Editing a minibinder against a DUF1854 domain-containing protein

The binder covered a surface of loops and strands on a DUF1854 domain-containing protein from Paenibacillaceae, where nonpolar side chains lay among charged ones. The binder itself was a helical chain of 73 residues. Every structure and binding outcome here came from computation, and nothing was measured.

Target sequence: MSHNSNLVFMNRTQMYDVLLYHSREGYLKAVLDGEQMGRVKLVRCFPYSMPDRLISIRTADTGKELLLLPSLDHLQEESRSAAMLELEREYMIPRIERILSIRKKGPEWIWSVDTDYGPSTLHMSILHEGIHELADGRWIVTDDDGRRFELSNVDRMDKQSREQWGKIG

Starting binder sequence: MTKKEIKRKLKKLLKKVNESPPSDEEIAEMLELAIIVYGPPEADLPILMEEAKQSMGPETMRNILKIMIEEVE

A model of the two together, with the target as the first chain:
Amino acid sequence: MSHNSNLVFMNRTQMYDVLLYHSREGYLKAVLDGEQMGRVKLVRCFPYSMPDRLISIRTADTGKELLLLPSLDHLQEESRSAAMLELEREYMIPRIERILSIRKKGPEWIWSVDTDYGPSTLHMSILHEGIHELADGRWIVTDDDGRRFELSNVDRMDKQSREQWGKIG
Amino acid sequence: MTKKEIKRKLKKLLKKVNESPPSDEEIAEMLELAIIVYGPPEADLPILMEEAKQSMGPETMRNILKIMIEEVE
């Protein structure tokens, strides 16, 4: 709802015919005007200046813009929730708060962690390719699915986390 | 600046945007109008220009202009 509620009500009678949802594999997909568009991505046109306005829905493979949303308020609740989750995944990096285990299982490494967005299991086939130290002692951990996690202040973490981290570095 | 004048300027810019990537001048004009429609941003104009250049082909720019025209109602 903008600063002029009468104008917003008049615009709100023209909801977009857009369905956004995540597939079983975790990819965002779209149906526009009843037509399946396949895998899509969301782009904030002004990610720092206006993060909640002007959200572009684009094909994931070519980047062709399918629809430009004035805001997420034009989406029904289920699609709005899927869009918010997708934007959080694309523009925010979860922070690892605790490392429960790091184990090698066959050809892959499996991490069980607690993050500020809940528990996660990370699968990494090549450990050193998934872990990158930033200049300030922070680390970016990337799993095989391309999900990124931030790990910082390991020396100040609980004993279990420090022990698990010691297994790899 | 009145709502009618803002809308007129947006429509003029919309007509100027073609199939080529928008020029820096066209992006700057759009951003000046966006400040009037949405209010001043916390980010400086060079940051706004970089954001726009990273996100914008002519189709996105035209759609942004159309959205702003509708919101100036």

In the starting design, the first incumbent, binder L31, A52 and M56 gathered around target F46. On helix 3, binder E51 hydrogen bonded to target Y48 and S49, and binder S55 to target C45 and R58. Helix 4 lay across target L54, E65, L68 and P70, while Y38 on helix 2 rested against target M50 and R53.

Mutant 1. The edits were S to W at position 55, N to V at position 63 and E to Y at position 71. What they did to predicted binding was weaken it greatly. Binder S55 had hydrogen bonded to the target C45 backbone, N63 had leaned on target L68, and E71 had formed a salt bridge with target R53. The mutant could not be placed reliably, so crowding by tryptophan and loss of the charge pair were only possible causes.

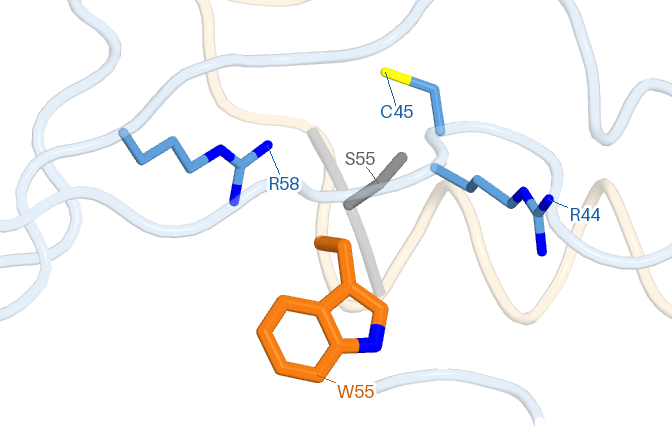
S to W at position 55, overlaid on the incumbent's pose, with the old side chain gray, the new one orange and target R44, C45 and R58 blue. These views use one predicted model apiece and draw its polar contacts as dashes; a bond that most other predictions lack is treated as absent in the text.

Mutant 2. The predicted outcome of I to R at position 64 with E to V at position 71 was a much less stable complex. Binder I64, on helix 4, had nestled among target C45, L54 and L68. No dependable pose emerged. Burying a charge in that nonpolar patch was plausibly costly, though the salt bridge to target R53 was also removed.

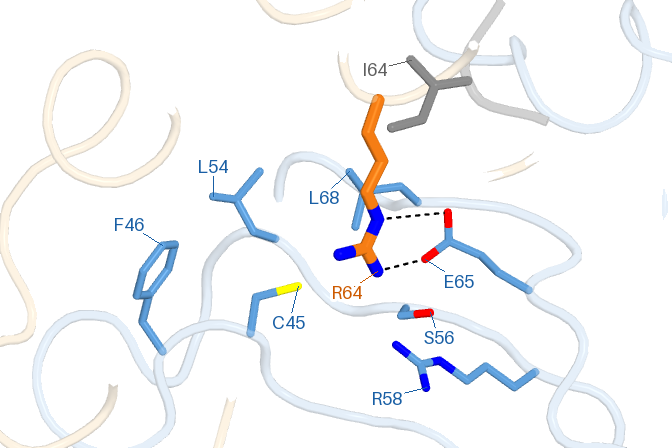
I to R at position 64, with target C45, L54 and L68.

Mutant 3. This combined E to H at position 51, N to F at position 63 and E to D at position 71. Of the two, incumbent and mutant, the better predicted binder was the incumbent, by far. Binder E51 had hydrogen bonded to the backbone of target Y48 and S49 and to the S49 side chain. A carboxylate can accept from several donors at once, which histidine would probably struggle to copy, but the new contacts were uncertain.

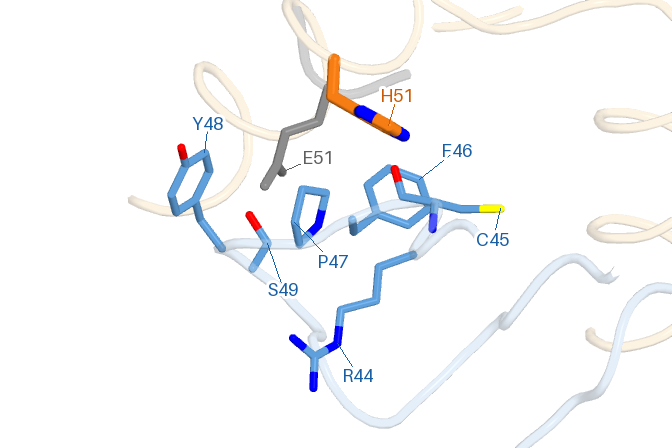
E to H at position 51, overlaid on the incumbent's pose, with target F46, P47, Y48 and S49.

Mutant 4. Checked in silico, T to Y at position 60 with E to L at position 73 looked like a large downgrade. Binder T60, on helix 4, had hydrogen bonded to target E65, whereas the terminal E73 had no lasting contact. That made the bulky tyrosine the likelier cause, although there was no trustworthy pose to confirm it.

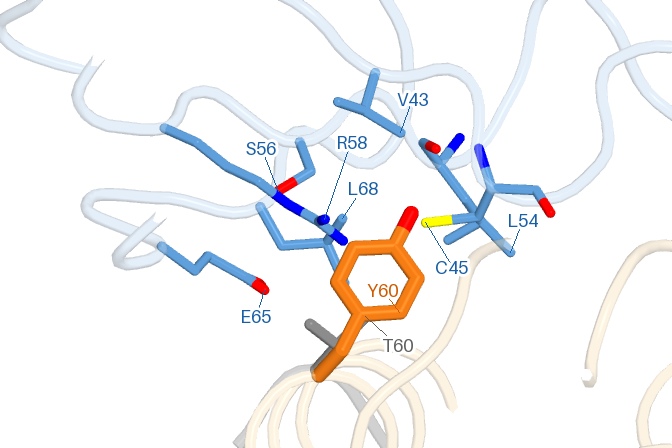
T to Y at position 60, overlaid on the incumbent's pose, with target R58, E65 and L68.

Mutant 5. Adding E to F at position 51, S to W at position 55 and N to R at position 63 was expected to make binding weaker. Binder E51 and S55 had tied helix 3 to the backbone of the target loop running from C45 to S49. Phenylalanine cannot replace those hydrogen bonds, and tryptophan may not have fitted. The mutant's placement stayed unresolved.

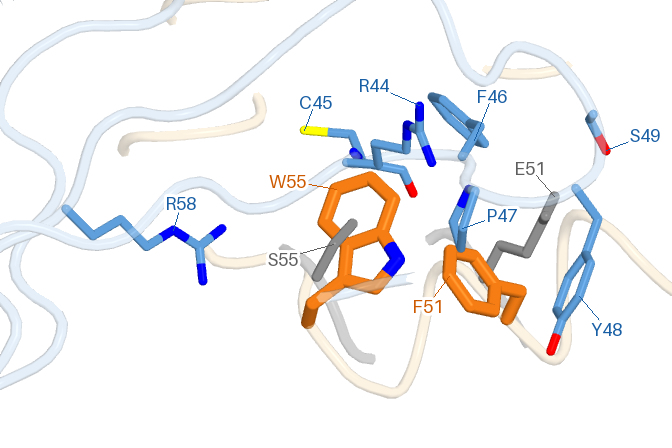
E to F at position 51 and S to W at position 55, overlaid on the incumbent's pose, with target C45, Y48 and S49.

Mutant 6. The edits were E to F at position 51, M to I at position 56 and N to L at position 63. Their effect on modelled binding was to weaken it sharply, leaving no reliable pose. The carboxylate facing target Y48 and S49 was again gone, a likely contributor. The contacts of binder M56 with target F46 and binder N63 with target L68 could also have suffered.

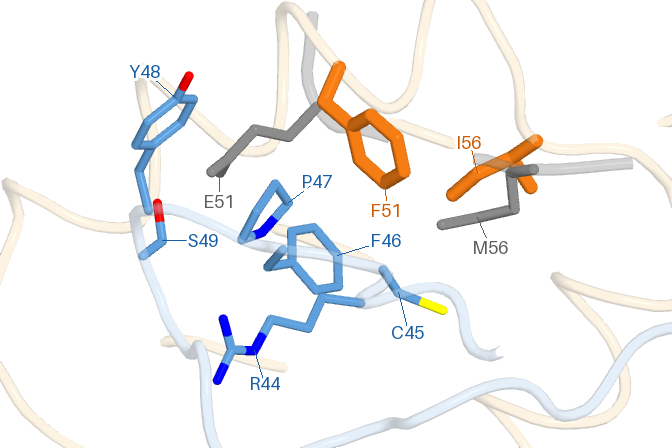
E to F at position 51 and M to I at position 56, overlaid on the incumbent's pose, with target F46, Y48 and S49.

Mutant 7. The computed outcome of M to W at position 56 with N to M at position 63 was a severely destabilized complex. Binder M56, in the loop before helix 4, had touched target F46, and N63 had touched target L68. A broad, rigid indole may have been too large to replace methionine, but the binder's position was too uncertain to assign blame.

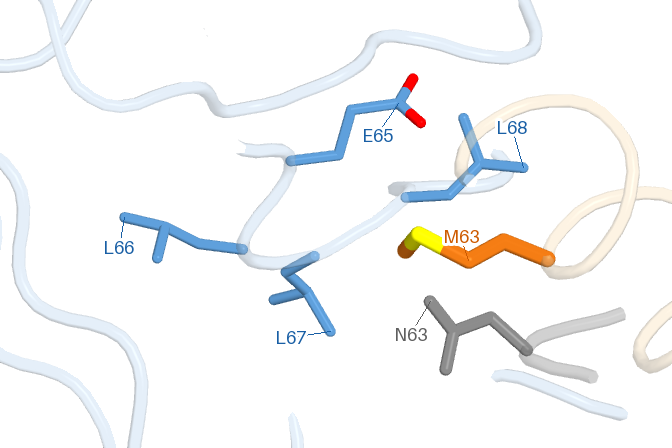
N to M at position 63, with target E65 and L68.

Mutant 8. This paired T to Y at position 60 with I to F at position 64. Between incumbent and mutant, the predictions strongly preferred the incumbent. Binder T60 had met target E65, and I64, a turn along, had met target C45, L54 and L68. Aromatic rings on this face might have held helix 4 off the target, though no convincing pose was available to show it.

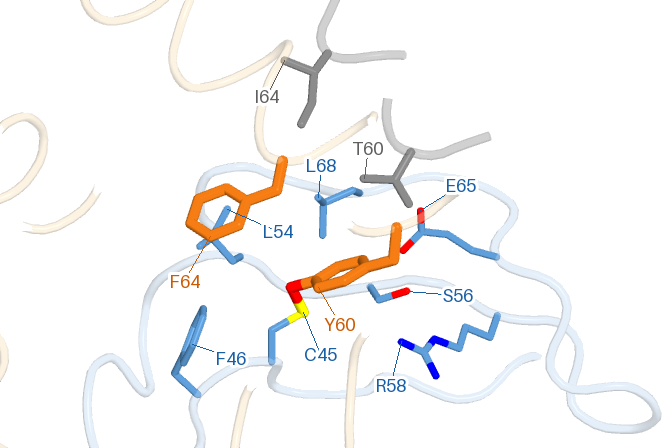
T to Y at position 60 and I to F at position 64, with target C45, L54, E65 and L68.

Mutant 9. On a computational check, E to L at position 59 with E to F at position 70 looked like a downgrade. Binder position 59 only grazed target E65, before and after. Binder E70 had brushed target N11, and F70 settled against target M10. The pose shifted: binder I67 also reached M10 and T60 hydrogen bonded to target R58, but Y38 lost target M50. The added contacts apparently did not repay the displacement.

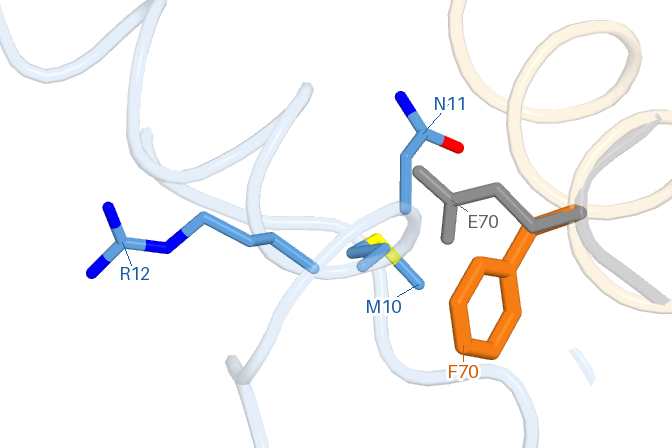
E to F at position 70, with the old binder overlaid on the new pose beside target M10, N11 and R12.

Mutant 10. Introducing E to R at position 51 and E to I at position 71 was predicted to make binding much weaker. Arginine put a donor where glutamate had accepted hydrogen bonds from target Y48 and S49, and isoleucine could not pair with target R53. Either might have mattered, and the mutant found no well-defined site.

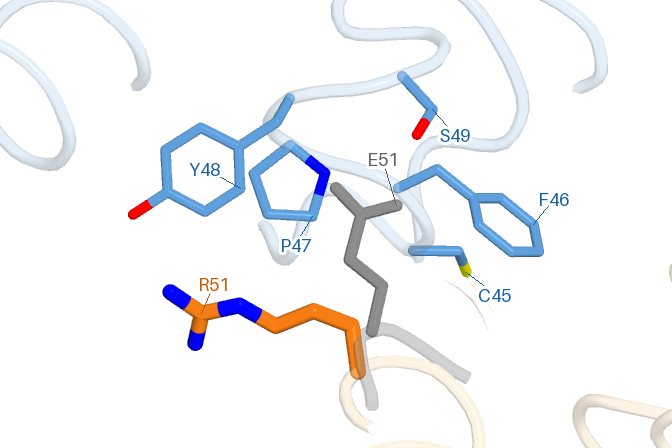
E to R at position 51, overlaid on the incumbent's pose, with target P47, Y48 and S49.

Mutant 11. The edits were Y to F at position 38 and I to M at position 47. What they did to predicted binding was strengthen it, and both were carried forward in a new incumbent. Binder F38 kept target M50 and R53 and added L54. On helix 3, I47 had made no steady contact, whereas M47 reached target Y48 and H132, plausibly because its long, flexible chain could mould to their rings. Binder L48 also gained target F46. Neither edit was tested alone.

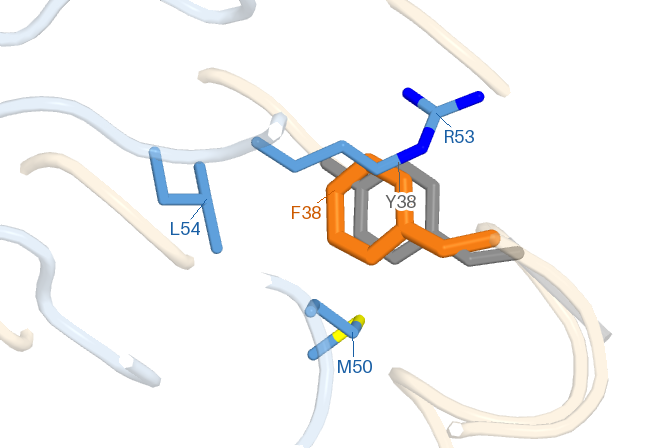
Y to F at position 38, with the old binder overlaid on the new pose beside target M50, R53 and L54.

Mutant 12. The modelled outcome of Q to E at position 54, S to N at position 55 and M to F at position 56 was a more stable complex, and all three joined the incumbent. Binder Q54 had only skimmed target R148, while the negative E54 formed a salt bridge with it. Binder N55 preserved the hydrogen bonds to target C45 and R58 and added contact with P47. Binder F56 covered target C45 as well as F46. Elsewhere, M47 reached target R148 and T60 reached target L68. The gain may have come from charge pairing, fuller packing or both.

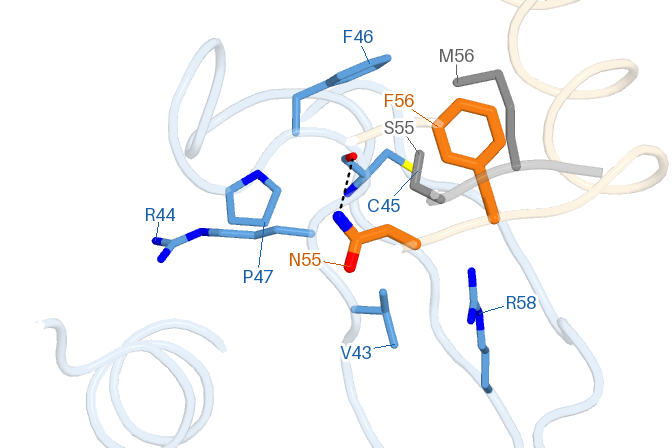
S to N at position 55 and M to F at position 56, with target C45, F46, P47 and R58.

Mutant 13. This carried M to L at position 47, N to V at position 55 and E to V at position 71. Of the two designs, the incumbent was much the better predicted binder. Binder L47 kept target H132 but lost Y48 and R148. Binder V55 lay against target V43 and C45 without asparagine's hydrogen bonds. Binder E71 had by now only grazed the target, and V71 met target M10. T60 traded target L68 for a hydrogen bond to R58. The losses along helix 3 seemed the likeliest explanation.

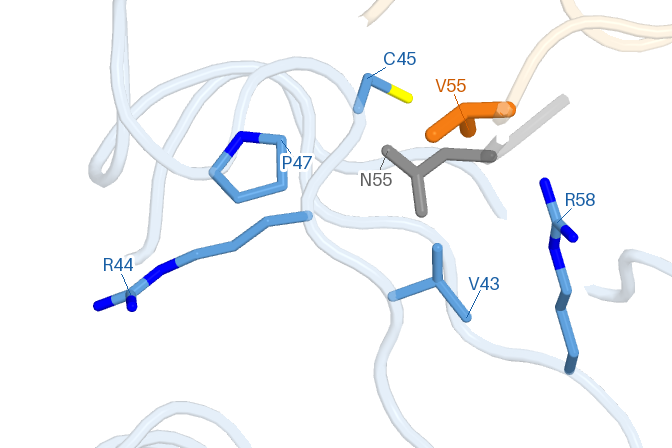
N to V at position 55, with target V43, C45, P47 and R58.

Mutant 14. Checked in silico, S to T at position 23 with F to Y at position 38 looked like a wash, so the incumbent stayed. Position 23 had no steady contact either way, and Y38 met target M50, R53 and L54 just as F38 had. Binder P40, P41 and D44 gained target M50, A135 and L134 respectively, while M47 lost target R148. The hydroxyl seemed to matter little, hinting that methionine had contributed more to mutant 11.

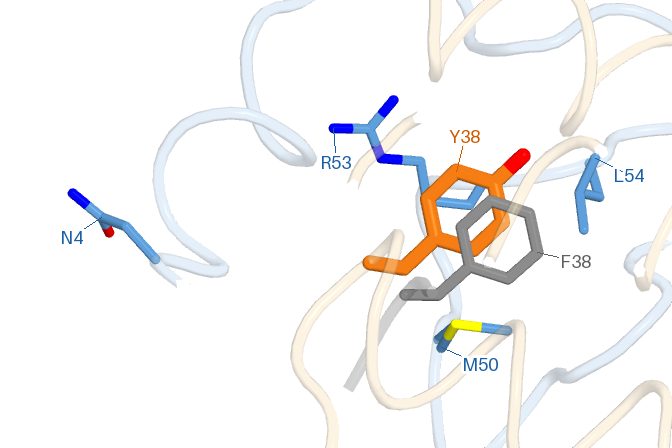
F to Y at position 38, with target M50, R53 and L54.

Mutant 15. Adding F to Y at position 38 and P to L at position 40 was expected to leave binding about the same, and neither was kept. Y38 again retained the ring's contacts. In the adjoining loop, P40 had brushed target S49 and A135, and L40 rested on target M50. Binder P41 and D44 engaged target A135, and M47 reached target I140. These extra contacts did not explain the flat result.

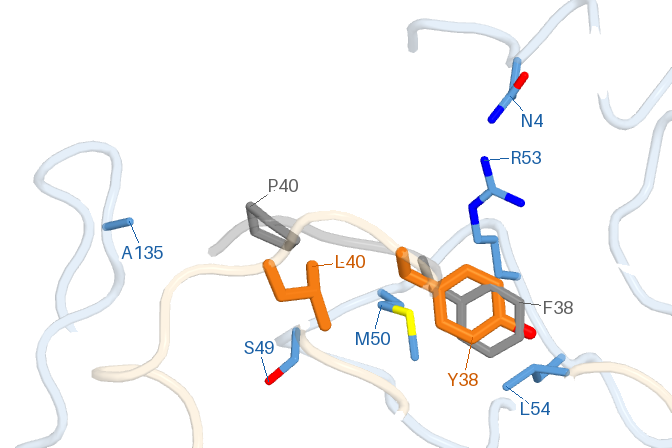
F to Y at position 38 and P to L at position 40, with target M50, R53, L54 and A135.

Mutant 16. The edits were A to I at position 52 and N to Y at position 55. Their effect on computed binding was to weaken it. Binder I52 pressed on target F46, which alanine had lately only brushed. Y55 met target V43 and kept its backbone bond to target R58, but lost the hydrogen bond to C45. Although T60 gained a bond to target R58, F56 lost target C45 and F46, and M47 lost target R148. The added bulk may have displaced its neighbours.

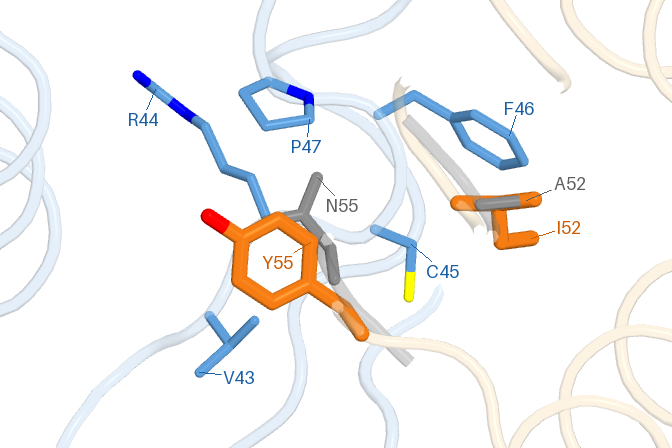
A to I at position 52 and N to Y at position 55, with target V43, C45 and F46.

Mutant 17. The predicted outcome of D to A at position 44, E to Y at position 59 and I to W at position 67 was a far less stable complex. Binder D44 had hydrogen bonded to target H132, E59 had grazed target E65, and I67 had fitted against target L54, L68 and P70. With no credible pose, an oversized tryptophan and the missing hydrogen bond both remained suspects.

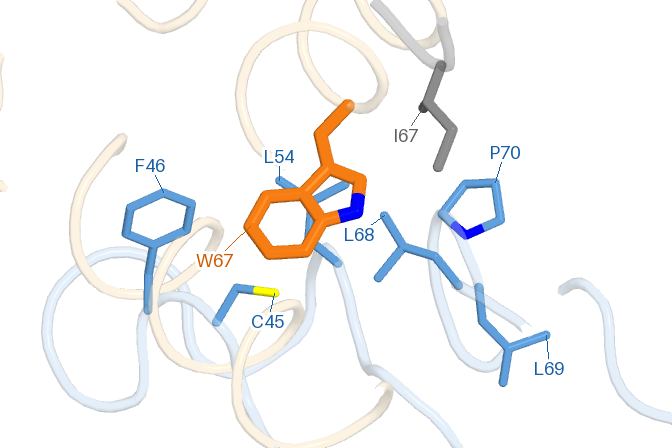
I to W at position 67, overlaid on the incumbent's pose, with target L54, L68 and P70.

Mutant 18. This combined G to F at position 39, E to D at position 54 and T to R at position 60. Between the two designs, the better modelled binder was the incumbent, by a wide margin. F39 lost glycine's faint contact with target M50, and the shorter D54 no longer paired with target R148. R60 formed a salt bridge with target E65 and touched C45, while binder N55 lost its hold on C45 and M47 left target R148. Arginine may have crowded the asparagine out.

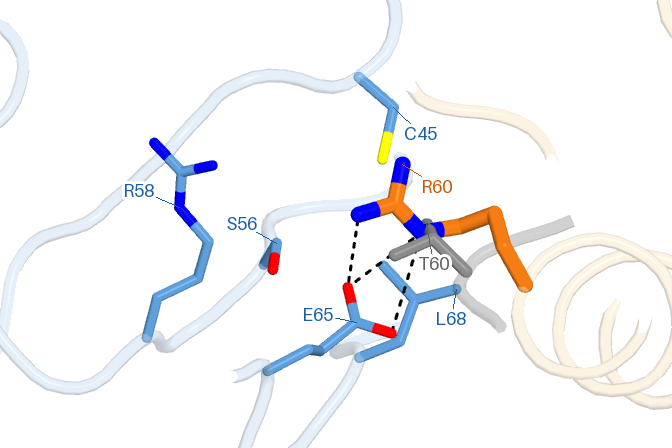
T to R at position 60, with target C45, R58, E65 and L68.

The best design overall was mutant 12, predicted to bind far better than the start, with a confidently modelled interface. It carried Y to F at position 38, I to M at position 47, Q to E at position 54, S to N at position 55 and M to F at position 56.

Final binder sequence: MTKKEIKRKLKKLLKKVNESPPSDEEIAEMLELAIIVFGPPEADLPMLMEEAKENFGPETMRNILKIMIEEVE

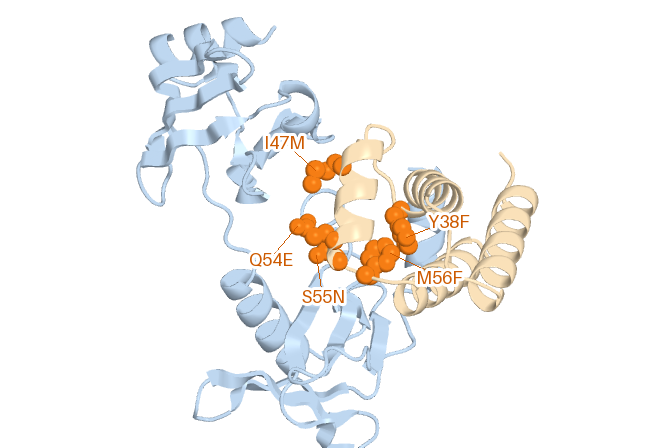
The whole final complex, with the target pale blue, the binder pale orange and the side chains changed from the start as orange spheres.

Because edits always came in groups, preferences at single positions remained inferences. The predictions favored a binder that hydrogen bonded to the backbone of the target loop from C45 to S49, using glutamate at position 51 and a compact polar residue such as asparagine at 55. Around these they favored nonpolar packing: binder L31, L48 and F56 on target F46, a flexible methionine at 47 against target Y48 and H132, and either phenylalanine or tyrosine at 38. Glutamate at 54 had the charge and reach for target R148. On helix 4, they favored keeping threonine at 60 beside target E65, asparagine at 63, and isoleucines at 64 and 67 over target L54 and L68.

The predictions disfavored mutants that replaced binder E51, put valine or an aromatic ring at 55, shortened the acid at 54, or placed larger side chains at 60, 64 or 67. Extra nonpolar contacts at the margins, from binder positions 40, 70 and 71, came with no predicted gain.